# Side-chain replacements in a minibinder against a Streptomyces flavin reductase

The binder covers a stretch of largely nonpolar β-strand surface on its target, a flavin reductase family protein from Streptomyces. Helices and loops border this surface, presenting prolines, exposed backbone groups and charged side chains. The binder is a helical miniprotein of 84 residues.

Target sequence: MTASDIAPVRARRTALADEDGLREVFATFATGVTVVAATDPSTGRPFGFTTSSFTSVALDPPLILLGVDHAHPVWARVRDRRYWSVNVLAERHTTADPPGDGLPAPDWSPSPHGAPVFDGALAWLECSLEAEHRMGGRLIVVARVGHLDTHAPGRPLVRFRDRRGTFTT

Starting binder sequence: MSKKEIFIQRLAALYRQYLALRQSGQLDEEARKRIMETAMELYEEYGQEDSEAQMLFFFFIDEVGDDSDGSGAASDFMKRLLRR

Co-folded model of the target and the binder:
């Protein structure tokens, strides 16, 4: 019954890149979700943002890459800290999306150099800035990884087709 | 009203402003930057002491800063979290 109820997928024509076409392409690429964060020196509390624009550059030397807007004011504050973190989120961080404001939120603890590590993250990386390269309105950020851990169990938070959710395996 | 409740209320209003500007085609780089800076000010004053406010702020900055244009999972997530 389901196949006959599904509208036929219309053939997509080959097209020159435009903004909408790129969004459609990137929507098909499943990614994880990370929190990039630093400790606010005035309050001792975290500030940061989530992003899926995270990838490995090299294992040796240990380098990762982020893509951010060049005028991103939260990144500007994070990068001004010598050490900051990348935290790989689990489904537990959003899958219990209850009605109202009862959403469970993770506590945090400091990494060896004081970057915020969020409880329940599948992994975390303690980072320092290696390089930035401006590409028009974007920055390509390369960071060197210091301390890290991968011990928290759980399923990853996955972004796919502009949805966040659980990954059934 | 608690700090958390003030944060959520004002962030929701700011998110509605963002959506209105995006839908009308009036969301330029300056407006986007101002929206993110306003969210940072709200977070600093009202949101830093509450873990739920932190996560709402992190996702808000993701959506506005990465410009998902309502097609991203963050947009769907924010709409559900801000429908109070």
């Amino acid at each position: 019954m389901t196949a006959s109820d599904i509208a036929p997928v219309r053939a997509r024509r080959t097209a020159l890149a435009d903004e909408d076409g790129l969004r459609e392409v990137f929507a098909t690429f499943a990614t994880g979700v990370t929190v990039v964060a630093a400790t606010d020196p005035s309050t001792g509390r975290p500030f940061g943002f989530t992003t899926s624009s995270f990838t490995s550059v090299a294992l040796d030397p240990p380098l990762i890459l982020l893509g951010v807007d060049h005028a991103h004011p939260v990144w500007a504050r994070v990068r001004d800290r010598r050490y900051w973190s990348v935290n790989v989120l689990a489904e537990r961080h959003t899958t219990a999306d209850p009605p109202g404001d009862g959403l469970p939120a993770p506590d945090w603890s400091p990494s060896p150099h004081g970057a915020p590590v969020f409880d329940g993250a599948l992994a975390w990386l303690e980072c320092s800035l290696e390089a930035e390269h401006r590409m028009g309105g974007r920055l390509i950020v390369v960071a060197r990884v210091g301390h890290l851990d991968t011990h928290a169990p759980g399923r990853p938070l996955v972004r796919f087709r502009d949805r966040r959710g659980t990954f059934t395996t | 009203m608690s700090k958390k409740e003030i944060f959520i209320q004002r962030l929701a209003a700011l998110y509605r402003q963002y959506l209105a500007l995006r839908q009308s085609g009036q969301l330029d780089e300056e407006a986007r930057k101002r929206i993110m800076e306003t969210a940072m000010e709200l977070y600093e004053e009202y949101g830093q002491e509450d873990s739920e406010a932190q996560m709402l702020f992190f996702f808000f900055i993701d959506e506005v800063g990465d410009d998902s244009d309502g097609s991203g999972a963050a947009s769907d997530f924010m709409k559900r979290l801000l429908r109070r």

At the start, binder helix 3 lies across the target strand that includes F47 to T50, and helix 2 rests against target P73, V74 and R77. The loop after helix 3 reaches target R23, R138 and R159, while helix 4 meets the long target loop carrying T94 and L103.

All structures and binding effects described here are computed, and none has been measured. Each mutant is compared with the reference, meaning the best design so far, which at first is the starting binder.

Mutant 1. If D67N is introduced into the binder, binding is predicted to stay about the same. In the loop after helix 3, binder D67 forms a salt bridge with target R23 but also sits near the like charge of target E19. Asparagine removes both interactions, leaving a backbone hydrogen bond to R23, and binder D66 loses its salt bridge with target R138. The lost attraction and the relieved repulsion may roughly cancel. The replacement is not kept.

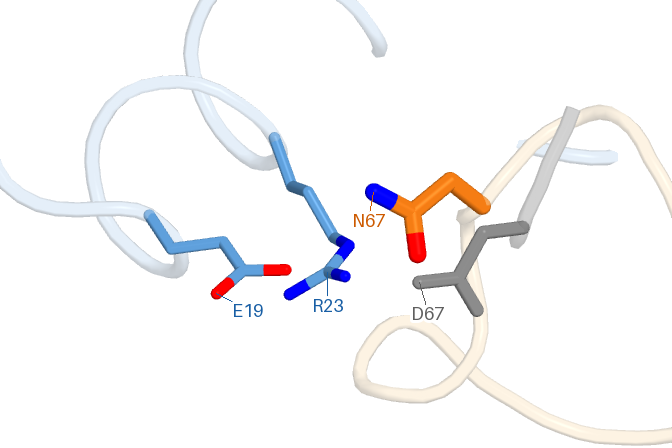
Binder D67N near target E19 and R23, with the old side chain in gray, the new one in orange and target residues in blue. Throughout, dashed lines are the polar contacts of just the one model drawn; a bond that most other predictions lack is treated as absent in the text.

Mutant 2. The calculations predict that D69F strengthens binding. Binder D69, in the same loop, only grazes target R23, whereas phenylalanine settles against target F26, T31, S52 and R159. The gain probably comes from trading a little-used charge for a ring that covers target surface. This mutant becomes the reference.

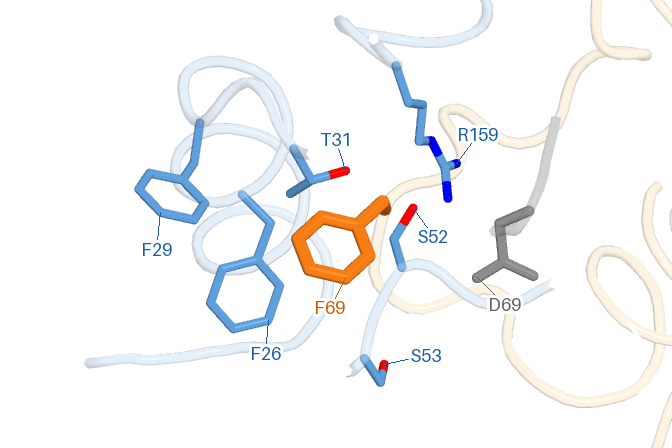
Binder D69F among target F26, T31, S52 and R159, with the old binder laid onto the new pose.

Mutant 3. The D67N variant, now made alongside F69, is expected to bind the target better. In this reference, binder D67 makes only a backbone hydrogen bond to target R23. N67 instead lies against target F49 and T51, hydrogen-bonds to target H72 and the T50 backbone, and reaches target R138 through its own backbone. Binder S68 also gains a hydrogen bond to the target S52 backbone, although F69 leaves target R159. With F69 present, the loop can apparently tuck an uncharged side chain against the strand, so the value of a replacement depends on its neighbours. N67 is carried forward.

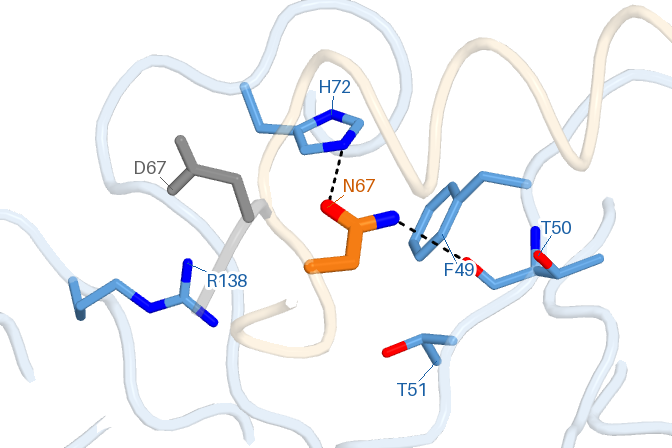
Binder D67N beside target F49, T50, T51, H72 and R138, with the old binder laid onto the new pose.

Mutant 4. With Q54K, the binder is modelled as looser than the reference. Binder Q54, on helix 3, rests on target P46 and F118, and lysine keeps only the F118 contact. Losing the proline contact while bringing a charge up to nonpolar residues is a plausible cause. Q54 stays.

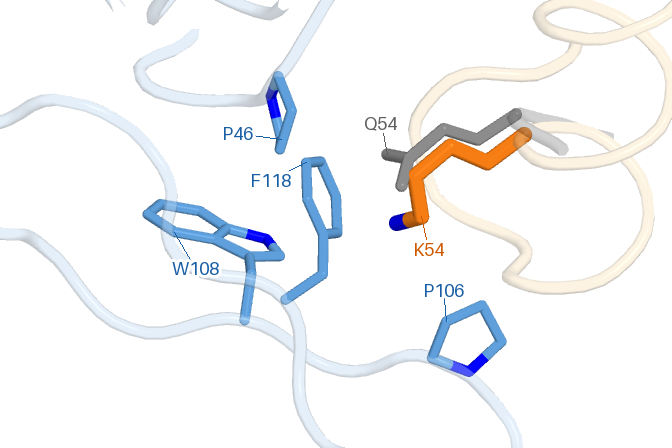
Binder Q54K with target P46, P106, W108 and F118.

Mutant 5. What happens to predicted binding with F69N is that it goes down. The binder's F69 ring now lies against target F26 and R138, while asparagine merely brushes target R23, R159 and D162. Binder N67 also loses its contacts with target T50 and T51. This suggests that the ring both covers surface and steadies the loop around it. F69 is retained.

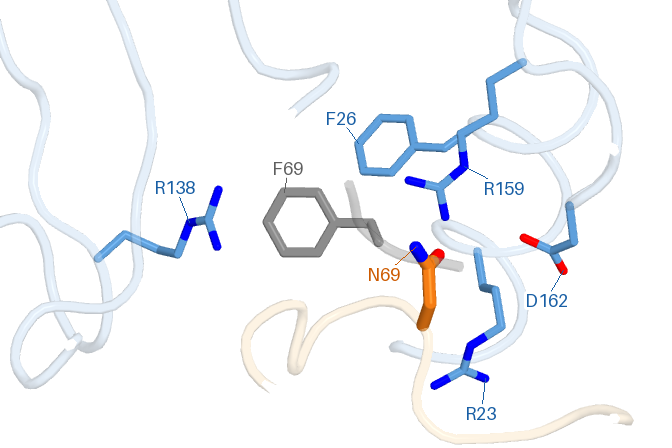
Binder F69N with target R23, F26, R138, R159 and D162.

Mutant 6. If K33R and F69Y are introduced together, binding is expected to stay about the same. On helix 2, binder K33 hardly reaches target A71 and P73, whereas arginine rests on P73. Tyrosine preserves the ring contacts with target F26 and R138 and adds a hydrogen bond to R138, but binder D66 ends up near the like charge of target E19. Either aromatic ring seems acceptable, though the effects of the two replacements cannot be separated. Neither is kept.

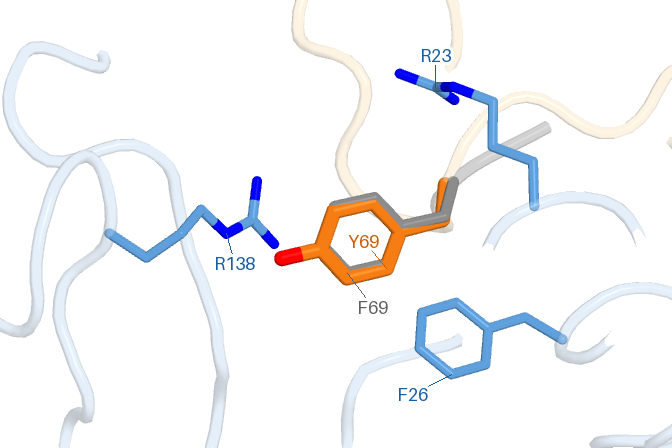
Binder F69Y with target R23, F26 and R138.

Mutant 7. In the calculations, M36K is predicted to weaken binding. Binder M36, on helix 2, lies against target H72 and P73. Lysine keeps P73 and forms a salt bridge with target D69, but gives up H72. A surface salt bridge competes with water and often yields little, so it may not repay the lost methionine packing. The reference is unchanged.

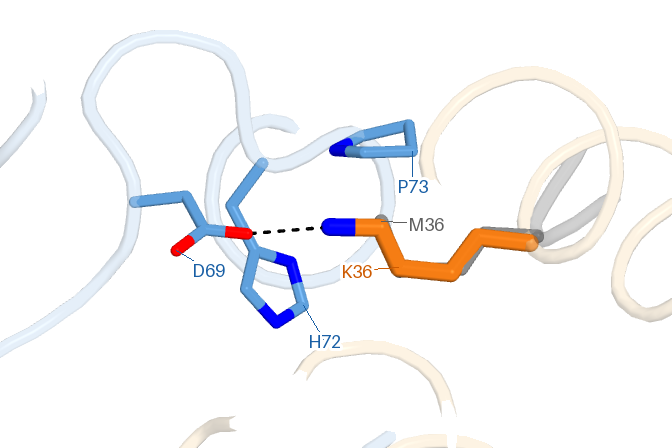
Binder M36K with target D69, H72 and P73.

Mutant 8. The D66L variant is predicted to bind the target worse. Binder D66 has a salt bridge with target R23 and a backbone hydrogen bond to target R138. Leucine trades these for contacts with target F49, T51, V68 and H72, while binder N67 loses its hold on target T50, T51 and H72. The leucine appears to take over its neighbour's site, so its new packing costs both a charge pair and the existing loop arrangement. D66 stays.

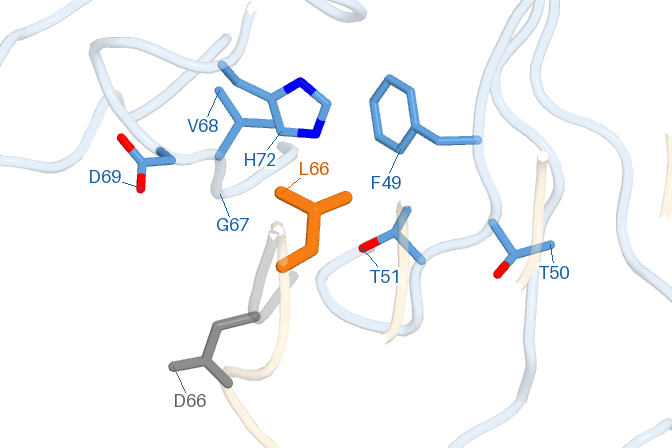
Binder D66L with target F49, T50, T51, V68 and H72.

Mutant 9. With R80W, the binder is modelled as tighter than the reference. On helix 4, binder R80 forms a salt bridge with target D97, touches P98 and hydrogen-bonds to the backbone of T95 and A96. Tryptophan engages a later part of that target loop, lying against P99, D101 and L103 and hydrogen-bonding to the backbone of G100 and D101. Binder E52 also regains a hydrogen bond to the target L103 backbone. The indole probably suits this loop because it combines a broad nonpolar face with a hydrogen-bond donor. W80 joins the reference.

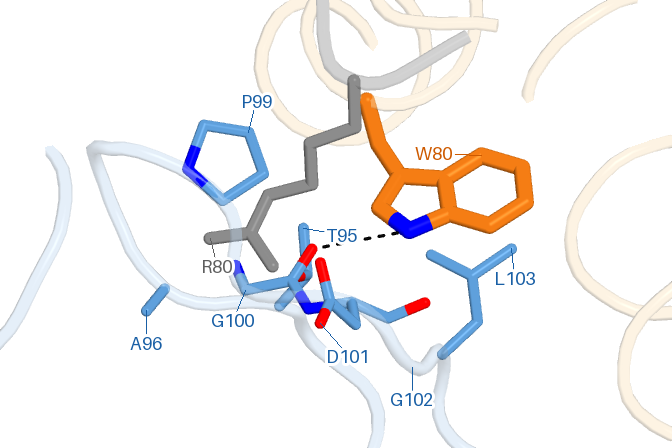
Binder R80W along target T95, A96, P99, G100, D101 and L103.

Mutant 10. Predicted binding goes down with I61L. At this helix 3 position, both side chains touch target F49 and V74, so the direct contacts do not explain the result. Elsewhere, binder K33 leaves target P73 and binder N67 loses its hydrogen bond to target H72, hinting that the different branching shifts the fit. I61 is retained.

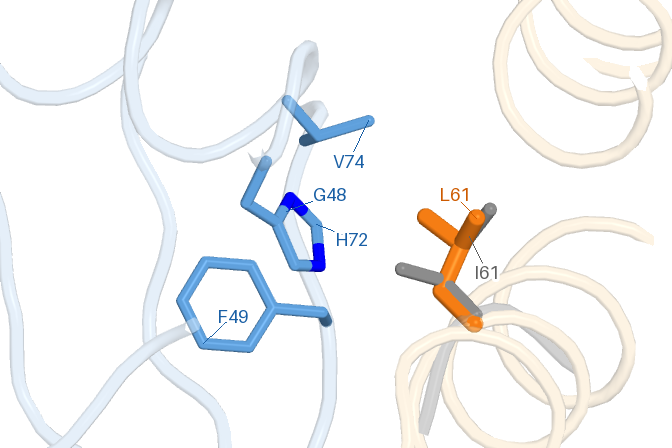
Binder I61L with target G48, F49, H72 and V74.

Mutant 11. If N67T is introduced, binding is predicted to stay about the same. Binder N67 touches target T51 and hydrogen-bonds to target H72 and the T50 backbone. Threonine instead rests on target F49 and makes a backbone hydrogen bond to target R138. Being small, polar and uncharged may therefore matter more here than asparagine's particular hydrogen bonds. The reference keeps N67.

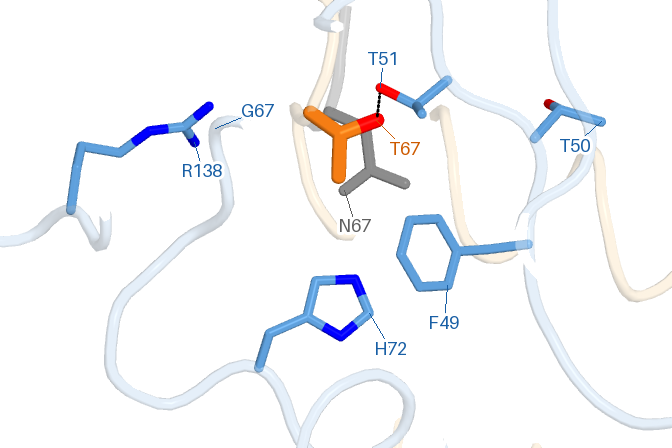
Binder N67T with target F49, T50, T51, H72 and R138.

Mutant 12. The calculations predict that M40L and F77E together strengthen binding. On helix 2, binder M40 lies against target P73, V74 and R77, while leucine only skims the last two. On helix 4, binder F77 contacts target T94, L103 and P104. Glutamate instead forms a salt bridge with target R164, hydrogen-bonds to target T94 and the T95 backbone, and rests against T95. This polar network is a plausible source of the gain, but neither replacement is tested alone, so the credit belongs to the pair. Both are carried forward.

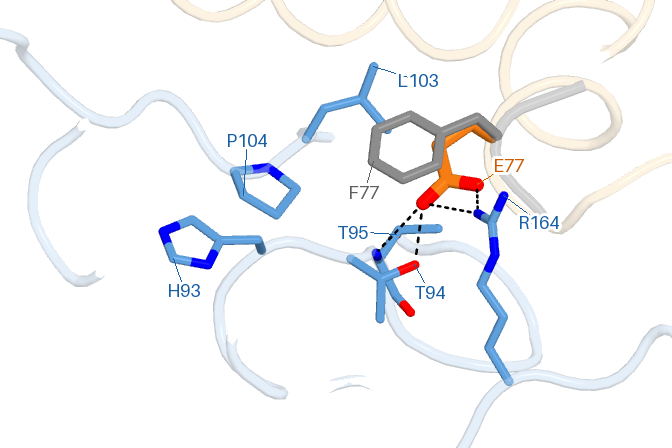
Binder F77E with target T94, T95, L103, P104 and R164.

Mutant 13. The Q54L variant is expected to bind the target worse. Leucine keeps the glutamine's contacts with target P46 and F118 and adds target W108. Meanwhile, binder E52 loses contact with target G102, and binder K79 comes near the like charge of target R163. The local contacts give no clear reason for the decline. Since lysine also fares worse, the site may prefer the shape and neutral polarity of glutamine, which stays.

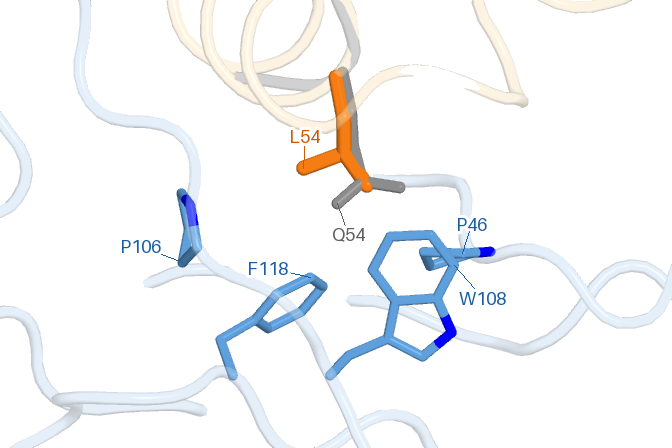
Binder Q54L with target P46, P106, W108 and F118.

Mutant 14. With S68G, the binder is modelled as far looser than the reference. Binder S68 hydrogen-bonds to the target S52 backbone and, through its own backbone, to target R159. Glycine makes only glancing contact with target R23 and F26. Next door, binder N67 loses its bonds to target T50 and H72, though it gains one to T51. Removing the hydroxyl and freeing the backbone probably unsettles the whole loop, and a new salt bridge from binder D62 to target R159 does not compensate. S68 is retained.

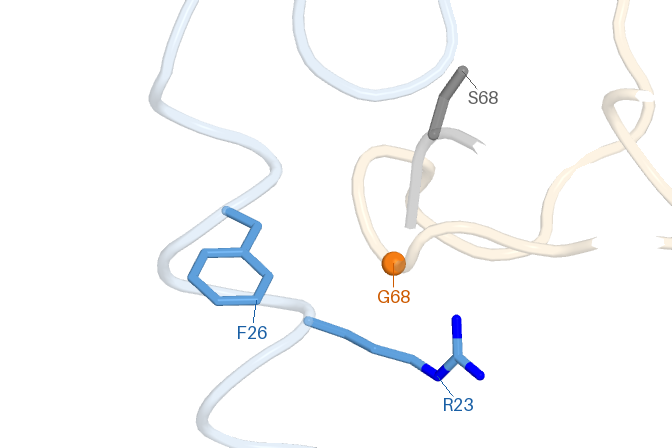
Binder S68G near target R23 and F26, with the old binder laid onto the new pose.

Mutant 15. What happens to predicted binding with F58K and R83L is that it drops steeply. Binder F58, on helix 3, nestles among target V35, F47, G48, F49 and F118, and its backbone hydrogen-bonds to that of target T50. Binder R83, on helix 4, bonds to the backbone of target P99 and G100. The mutant cannot be placed reliably on the target, so its contacts are unknown. Putting a charge into the nonpolar site is the likelier cause, but R83L may contribute. Neither is kept.

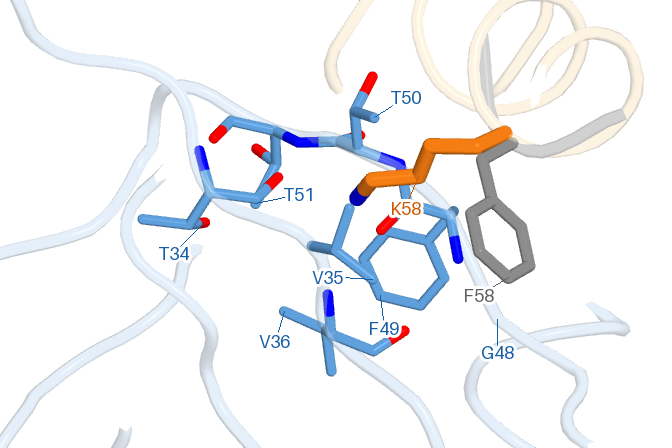
Binder F58K with target V35, G48, F49 and T50, the mutant being laid onto the earlier design's pose.

Mutant 16. If F58I is introduced, binding is predicted to weaken greatly. Isoleucine touches target V35, G48, F49, T50 and F118, but lacks the phenylalanine's contact with F47 and its backbone hydrogen bond to T50. Nearby, binder E49, S51 and Q54 lose interactions with target R45, P106 and F118, respectively. Nonpolar character alone seems insufficient, and a large flat ring may be needed to seat helix 3. F58 stays.

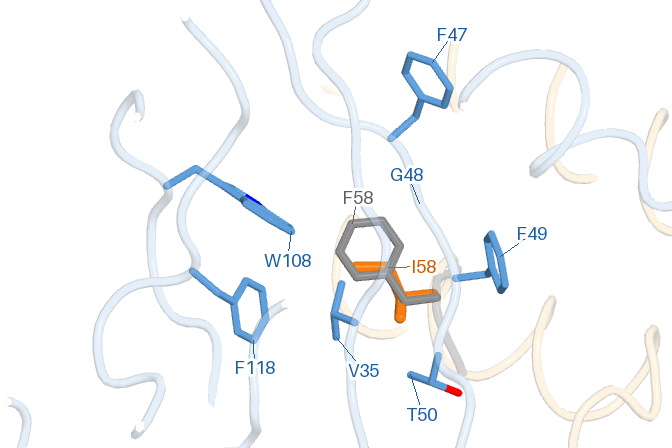
Binder F58I with target V35, F47, G48, F49, T50 and F118.

The best design overall is mutant 12, which carries M40L, D67N, D69F, F77E and R80W. It is predicted to bind far better than the start, and its interface is modelled with confidence.

Final binder sequence: MSKKEIFIQRLAALYRQYLALRQSGQLDEEARKRIMETALELYEEYGQEDSEAQMLFFFFIDEVGDNSFGSGAASDEMKWLLRR

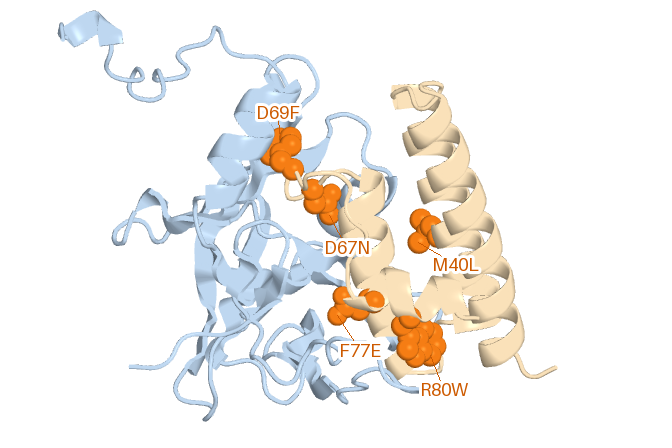
The final complex, with the target in pale blue, the binder in pale orange and the side chains that differ from the start as orange spheres.

For this target, the predictions favor a binder anchored on the nonpolar strand surface by phenylalanine at position 58, supported by isoleucine at 61 and glutamine at 54. On helix 2, they prefer methionine to lysine at 36. In the loop after helix 3, they favor aspartate at 66, serine at 68 and an aromatic ring at 69, and with that ring present, a small neutral polar residue such as asparagine or threonine at 67. On helix 4, they favor tryptophan at 80 against the long target loop, and glutamate at 77 near target R164, the latter tested only together with leucine at 40.

The predictions argue against placing lysine on the target's nonpolar patches, removing the ring at binder position 58 or 69, putting glycine at 68, or crowding the loop with leucine at 66. Even leucine at 54 or 61, which keeps the existing contacts, is disfavored. A replacement is best judged by what happens to its neighbours as well as by the contacts it makes itself.